User: The target is a nuclear transport factor 2 family protein from Niveispirillum.
Target sequence: MEISAIEKLCITQECTNLINLYSALNDAGEYDRLVGLFTEDGTFARPSRPDDILTGRETILQAFQARPPRKTVHVVSNIMVTIESGIAAKARSIITLYSAAPESQIAASPIMVGHFTDEIVKQGGTWLFASRRGMIDFQYGG
Starting binder sequence: SKLMTKEEVEKLIEEMRESLSKDPKKAKAYAKYVMEQRKAGRLTKEDYIELYEVILEFAEQEI

Predicted structure:
């Protein structure tokens, strides 16, 4: 039942990589790859609608595809991983969103600050989101 | 002669704010429309950015 110190470091790093990859794929508009970071029946709640739970990769994909094109930079910070077992973890992270019109070099107001609460599981040797729930905390500007 | 006038741009801004405040899901359709007008040469860069920032205002609740 003991998880070694090395295994704990590996689990923490895998969860951190997953969280950072989500934001990178989101910024790149690579939504097919982004939903592949979730389990088949994984859930996602948009930060603007934290109680509207989207279930399954196709439903989540459609939500991302419904967004207008935009130039974004998601800055992830304060990642805290809590290891539940060798195959399960929880995480919390802060997310700050900077957006701009496609031809602009100036971030639009407001800048959004929020957080994600995550449940992450290991399936087939890969760590995936079983649940990712966002919440907007506040905005700067606007 | 192809460019929208300042009056047309201001009217569109007002219409978008009204429509998007009631139905933010229209943001993608407005983005497509505004991008098409930019591609067609009907918007200066400055007017395009201004219109697009209205769209982003309503879409920025989506982190």
The structures and all the binding effects discussed here are computed predictions; none has been measured.
The first design carries Ile49Phe/Glu53Met. Both residues sit on the binder's third helix, where Ile49 packs against the target's Ala101 and Ser104 and Glu53 just grazes its Ala108. Does this pair improve predicted binding over the parent, meaning the best design so far?

Reply: No, it is predicted to make binding worse, so the starting design remains the parent. The model can't place this binder reliably, which leaves no new contacts to read. The larger Phe ring may fit poorly beside Ala101 and Ser104, but the pair can't be separated.

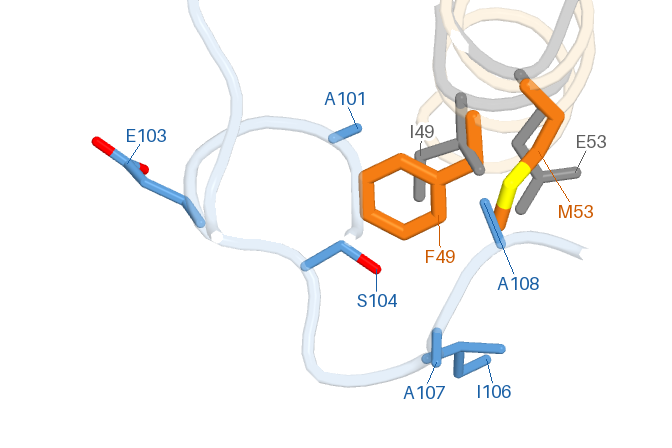
Ile49Phe/Glu53Met near the target's Ala101, Ser104 and Ala108, with old side chains in gray, new ones in orange and target residues in blue. Only one of the repeated predictions is pictured each time, with dashes for its possible hydrogen bonds; the description keeps to bonds found in a majority of the models.

User: Next is Ile63Thr, at the binder's C-terminal end. Ile63 packs on the target's Leu97, Met112 and Ile136. Describe the change in predicted affinity.

Reply: Predicted affinity holds steady, and the parent is unchanged. Thr63 loses those greasy contacts and only brushes Arg46, Pro47, Ser48, Arg67 and Arg70 of the target. The contacts don't explain why this costs nothing; perhaps the tail contributes little in this parent.

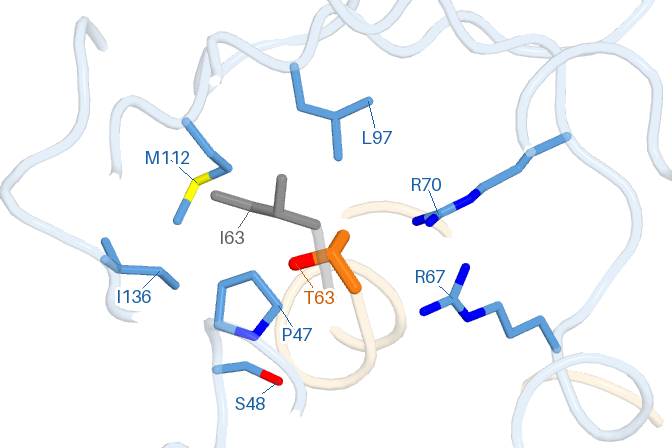
Ile63Thr beside the target's Leu97, Met112 and Ile136.

User: Now Ala59Gly/Glu60Asp. Ala59, near the end of helix 3, packs on the target's Pro68. Glu60, in the tail just after it, lightly touches Arg70, Leu97, Ser99 and Met112. True or false: with this pair, the binder is no longer predicted to bind as well as the parent.

Reply: False; it is predicted to bind just as well, and the parent stays. Gly59 now merely grazes Pro68, and Asp60 grazes the target's Arg49 instead. Asp keeps Glu's negative charge, so position 60 probably changes little in character.

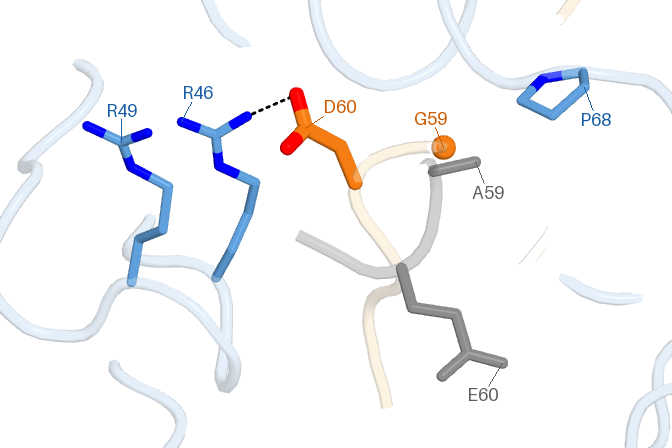
Ala59Gly/Glu60Asp with the target's Arg46, Arg49 and Pro68, the old binder laid onto the new pose.

User: Does Ala27Leu/Glu53Asp improve predicted binding? Ala27, on helix 2, packs on the target's Pro68, and Glu53 grazes Ala108.

Reply: No, it's predicted to be roughly neutral, and the parent stays. Leu27 still packs on Pro68 and Asp53 still grazes Ala108. Elsewhere, the binder's Arg38 loses its salt bridge with the target's Glu103, while Tyr48 gains a hydrogen bond to the backbone of Pro102. Those shifts may offset each other.

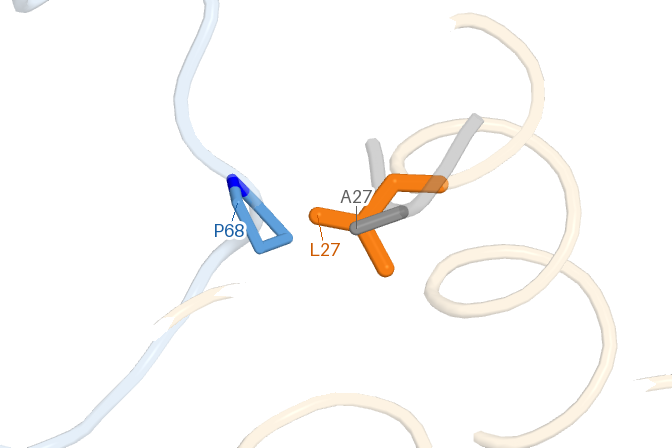
Ala27Leu against the target's Pro68.

User: Ile55Leu comes next. Ile55, on helix 3, also packs on the target's Pro68. What happens to predicted affinity?

Reply: Predicted affinity holds steady, with no change of parent. Leu55 packs on Pro68 just as Ile55 does, as might be expected from two greasy side chains of equal size.

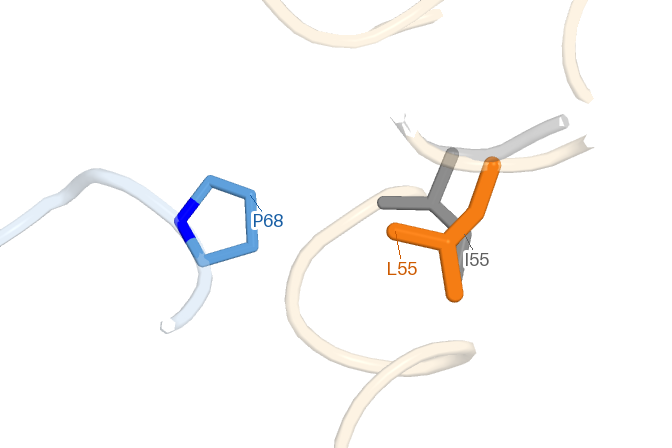
Ile55Leu against the target's Pro68.

User: True or false: Tyr48Asn/Leu56Tyr leaves the binder predicted to bind less well than the parent. On helix 3, Tyr48 packs on the target's Glu103, and Leu56 packs on Arg70 and Ala100.

Reply: False; the model has it binding just as well, so the parent stays. Asn48 hydrogen-bonds to Glu103. Tyr56 packs on Arg70 and Ala101 and hydrogen-bonds to the backbone of Pro69, a bond the binder's Tyr52 gives up. The new polar contacts may make up for the lost packing.

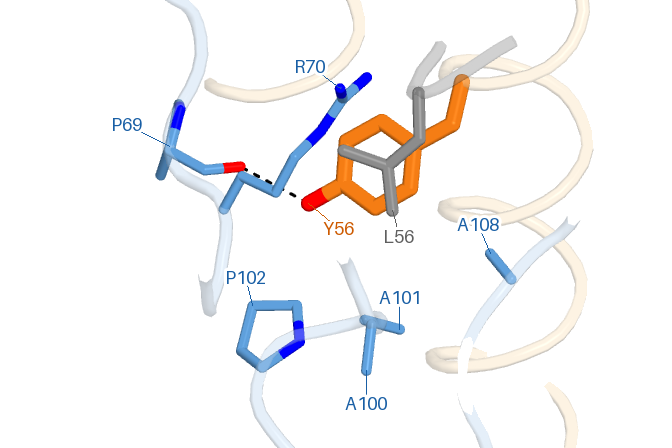
Leu56Tyr among the target's Pro69, Arg70, Ala100 and Ala101.

User: Does Arg38Met/Tyr48Ile improve predicted binding? Arg38, on helix 2, forms a salt bridge with the target's Glu103, and Tyr48 packs on that same residue.

Reply: No, binding is predicted to get worse, and the parent stays. The pose is again too uncertain to show contacts. One likely reason is that two greasy side chains replace both of these partners of a charged Glu, though neither replacement can be blamed alone.

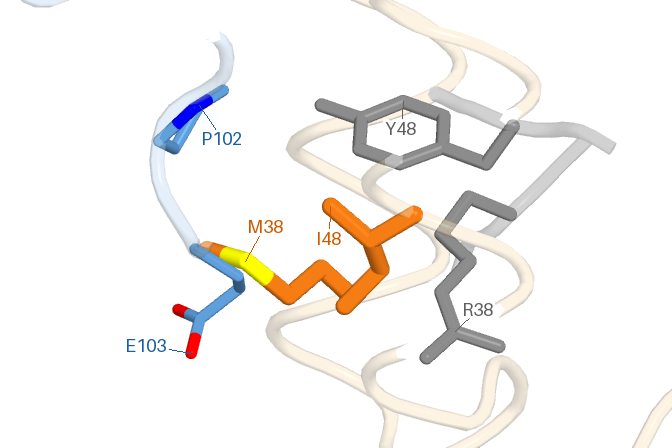
Arg38Met/Tyr48Ile facing the target's Pro102 and Glu103.

User: Describe the predicted effect of Tyr52Gly/Glu60Gln. Tyr52, on helix 3, hydrogen-bonds to the backbone of the target's Pro69 and packs on Pro69, Ala101 and Pro102. Glu60 has only its light touches.

Reply: Predicted affinity holds steady, and the parent is kept. Gly52 barely meets Ala101, and Gln60 only grazes Arg70. That is a surprisingly mild result for losing a whole ring. The binder's Ala31 and Tyr48 pick up contacts with Pro69 and Pro102, which may compensate.

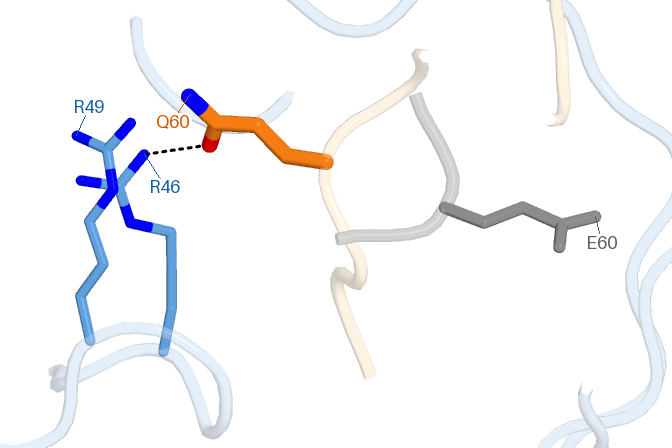
Glu60Gln near the target's Arg46 and Arg49, the old binder laid onto the new pose.

User: True or false: with Lys28Arg/Glu62Ala, predicted binding falls below the parent's. Lys28, on helix 2, hydrogen-bonds to the backbone of the target's Gln65 and packs on Ala66 and Pro68. Glu62, in the tail, grazes Arg46 and Ser48.

Reply: False; it is predicted to match the parent, which stays in place. Arg28 keeps all of Lys28's contacts and adds a hydrogen bond to the backbone of Arg67. Ala62 grazes Arg46 and Arg49. Position 28 keeps its positive charge, which may be why so little changes.

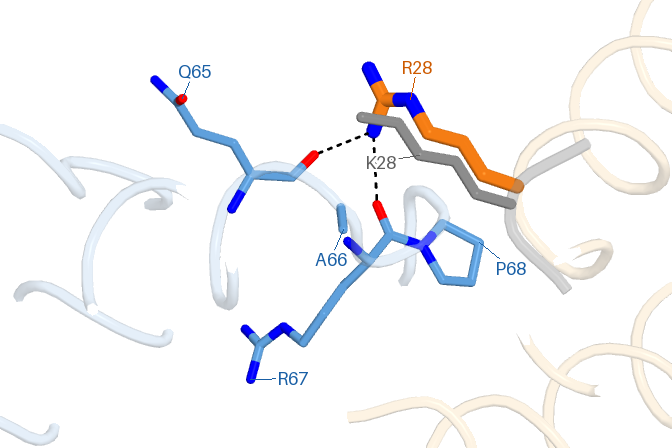
Lys28Arg beside the target's Gln65, Ala66, Arg67 and Pro68.

User: Does Arg38Tyr/Glu60Lys improve predicted binding? It replaces the salt-bridge partner of the target's Glu103 and, again, the lightly placed Glu60.

Reply: No, the prediction is roughly neutral, and the parent stays. Tyr38 only skims Glu103, while Lys60 packs on the target's Pro110. Tyr48 also gains a hydrogen bond to the backbone of Pro102. These gains may balance the lost salt bridge, which therefore doesn't look indispensable.

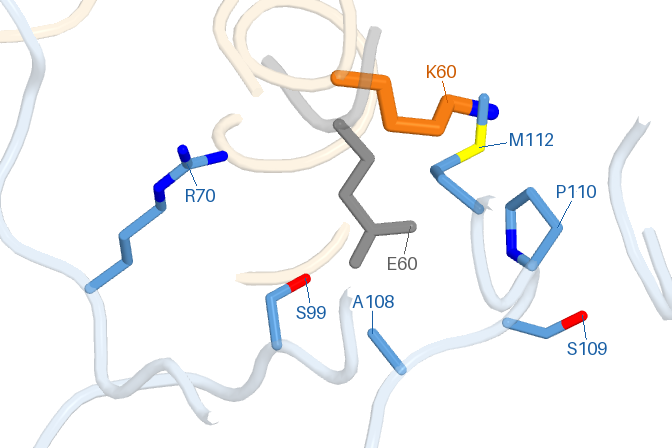
Glu60Lys near the target's Arg70, Ser99, Pro110 and Met112.

User: What does Tyr52Val/Leu56Val do to predicted affinity? Tyr52 holds its contacts with the target's Pro69, Ala101 and Pro102, and Leu56 packs on Arg70 and Ala100.

Reply: Predicted affinity falls, and the parent stays. There is no trustworthy pose to examine. Gly52 was tolerated earlier, so losing the Tyr ring is not explanation enough. The shorter side chain at 56 may matter, but the pair leaves that open.

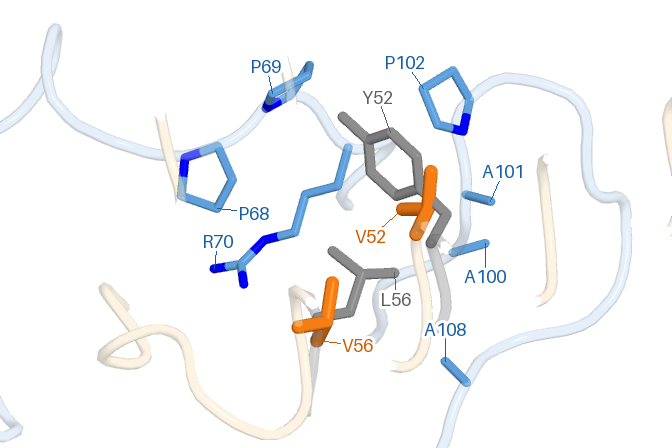
Tyr52Val/Leu56Val near the target's Pro69, Arg70, Ala101 and Pro102.

User: True or false: Glu60Ile alone leaves the binder predicted to bind less well than the parent. Glu60 still only brushes the target's Arg70, Leu97, Ser99 and Met112.

Reply: False; it is predicted to bind far better, and this design becomes the new parent. Ile60 packs on Ser99, Ala108, Pro110 and Met112. The binder's Ala59 and Ile63 also gain backbone hydrogen bonds, to Arg70 and Asn26. A greasy side chain probably suits this largely nonpolar patch better than a charged one.

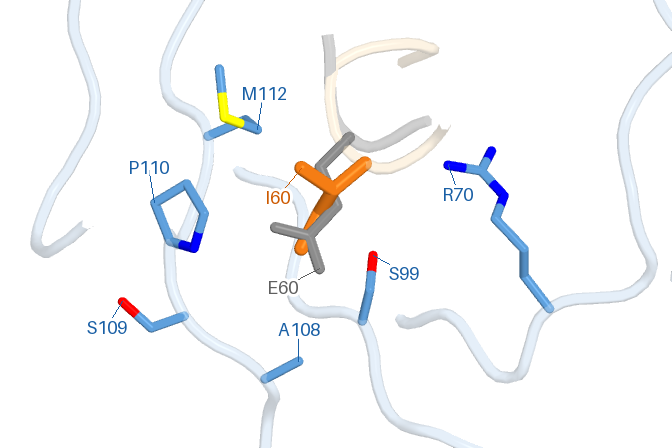
Glu60Ile among the target's Ser99, Ala108, Pro110 and Met112.

User: With Ile60 in place, does Tyr52Met/Glu57Gln improve predicted binding? Tyr52 hydrogen-bonds to the backbone of the target's Pro69 and packs on Ala101 and Pro102. Glu57, also on helix 3, has no steady contact.

Reply: Yes, the prediction is better, and both replacements are carried forward. Met52 packs on Pro102 without the old hydrogen bond, and Gln57 forms a new one to the backbone of Ser109. That new bond may help, but the gain belongs to the pair.

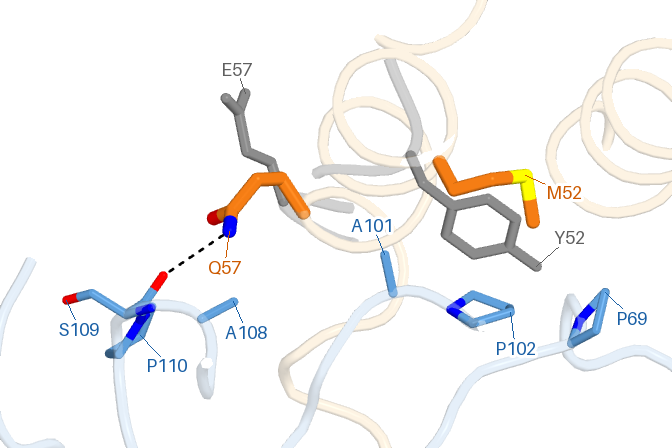
Tyr52Met/Glu57Gln near the target's Pro69, Ala101, Pro102 and Ser109.

User: Describe the predicted change from Ala31Gly/Tyr48Phe. Ala31, on helix 2, packs on the target's Pro69, and Tyr48 packs on Pro102 and Glu103.

Reply: Predicted affinity rises, and the pair joins the parent. Gly31 only grazes Pro69, while Phe48 keeps both of Tyr48's contacts. Met52 now reaches Pro69 and Ala101 as well. Phe keeps the aromatic ring and drops a hydroxyl that had no hydrogen bond to the target in this parent, which may help; the share due to Gly31 is unknown.

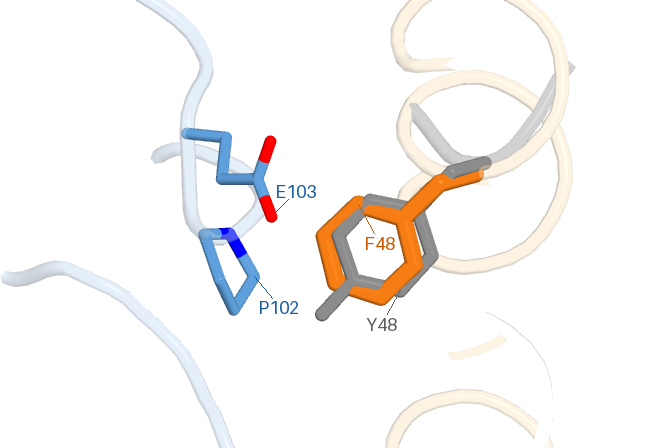
Tyr48Phe against the target's Pro102 and Glu103.

User: True or false: with Ile60Tyr/Ile63Phe, the binder is no longer predicted to bind as well as the parent. Ile60 packs on the target's Pro110. Ile63 packs on Pro47, Ile95, Leu97 and Met112, and its backbone hydrogen-bonds to Asn26, Arg67 and His74.

Reply: True, it is predicted to bind far less well, so the parent stays. Tyr60 leaves Pro110 for Arg49. Phe63 gains neighbors, including His74 and Phe116, yet the binder's Gln57 loses its hydrogen bond to Ser109. Two larger rings may shift the tail out of a good fit, though the pair hides which one matters.

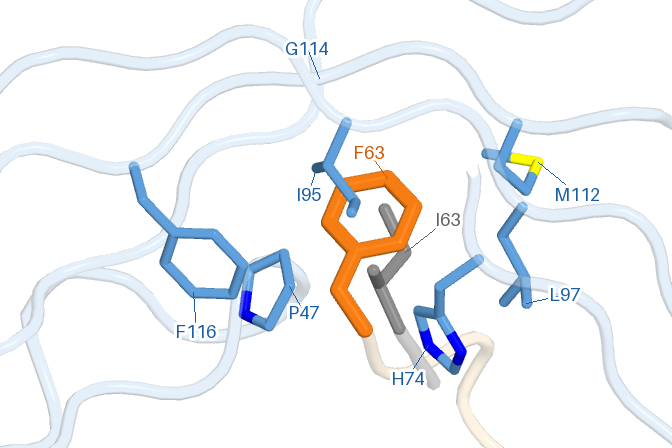
Ile63Phe among the target's Pro47, His74, Leu97, Met112 and Phe116.

User: Does Met35Gln improve predicted binding? Met35, on helix 2, packs on the target's Pro69 and Pro102.

Reply: No, it's predicted to be roughly neutral, and the parent stays. Gln35 keeps Pro69 but loses Pro102. The two side chains are similar in length, which may be why the polar swap is tolerated.

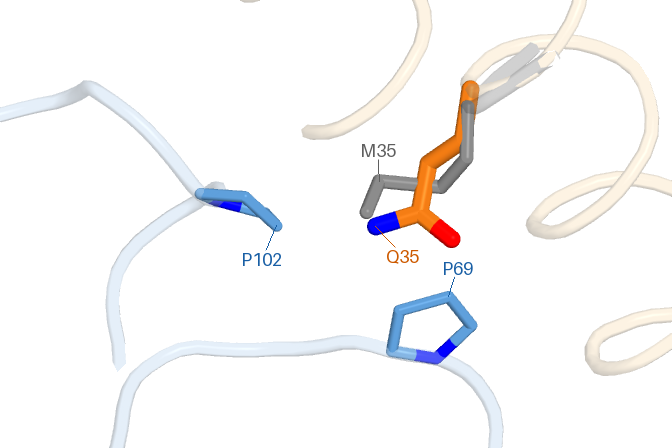
Met35Gln beside the target's Pro69 and Pro102.

User: Which design is best overall, and what does this target want from a binder?

Reply: The best is the parent left standing, with Ala31Gly, Tyr48Phe, Tyr52Met, Glu57Gln and Glu60Ile. It is predicted to bind far better than the starting design.
Final binder sequence: SKLMTKEEVEKLIEEMRESLSKDPKKAKAYGKYVMEQRKAGRLTKEDFIELMEVILQFAIQEI

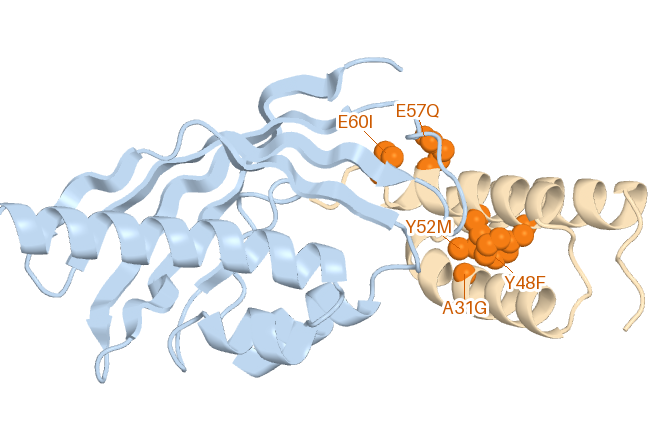
The whole final complex, with the target in pale blue, the binder in pale orange and the side chains that differ from the start as orange spheres.

The clearest lesson is at position 60. The predictions favor a greasy, medium-sized Ile there, against the target's Pro110 and its neighbors. Asp, Gln and Lys brought no gain in their pairs, and Tyr came with a large loss.

Along helix 3, they favor Phe48 against Pro102 and Glu103, Met52 across Pro69, Ala101 and Pro102, and Gln57 reaching the backbone of Ser109, though each arrived in a pair. Leu56 covers Arg70, Ser99 and Ala100; Val there is best avoided, with the doubt that it was only tried beside Val52. Ile49 is likewise safer than Phe.

Around Pro68, small or greasy side chains at 27, 55 and 59 serve, and Ile55 and Leu55 look interchangeable. Position 28 suits a positive charge, Lys or Arg, near the backbone of Gln65.

Arg38 and Lys45 sit well beside the negative Glu103. Tyr38 was tolerated, but greasy side chains at 38 and 48 together are a poor bet. At the tail, Ile63 fills a greasy pocket; Thr was neutral in the starting design, and Phe is doubtful because it was tried only with Tyr60.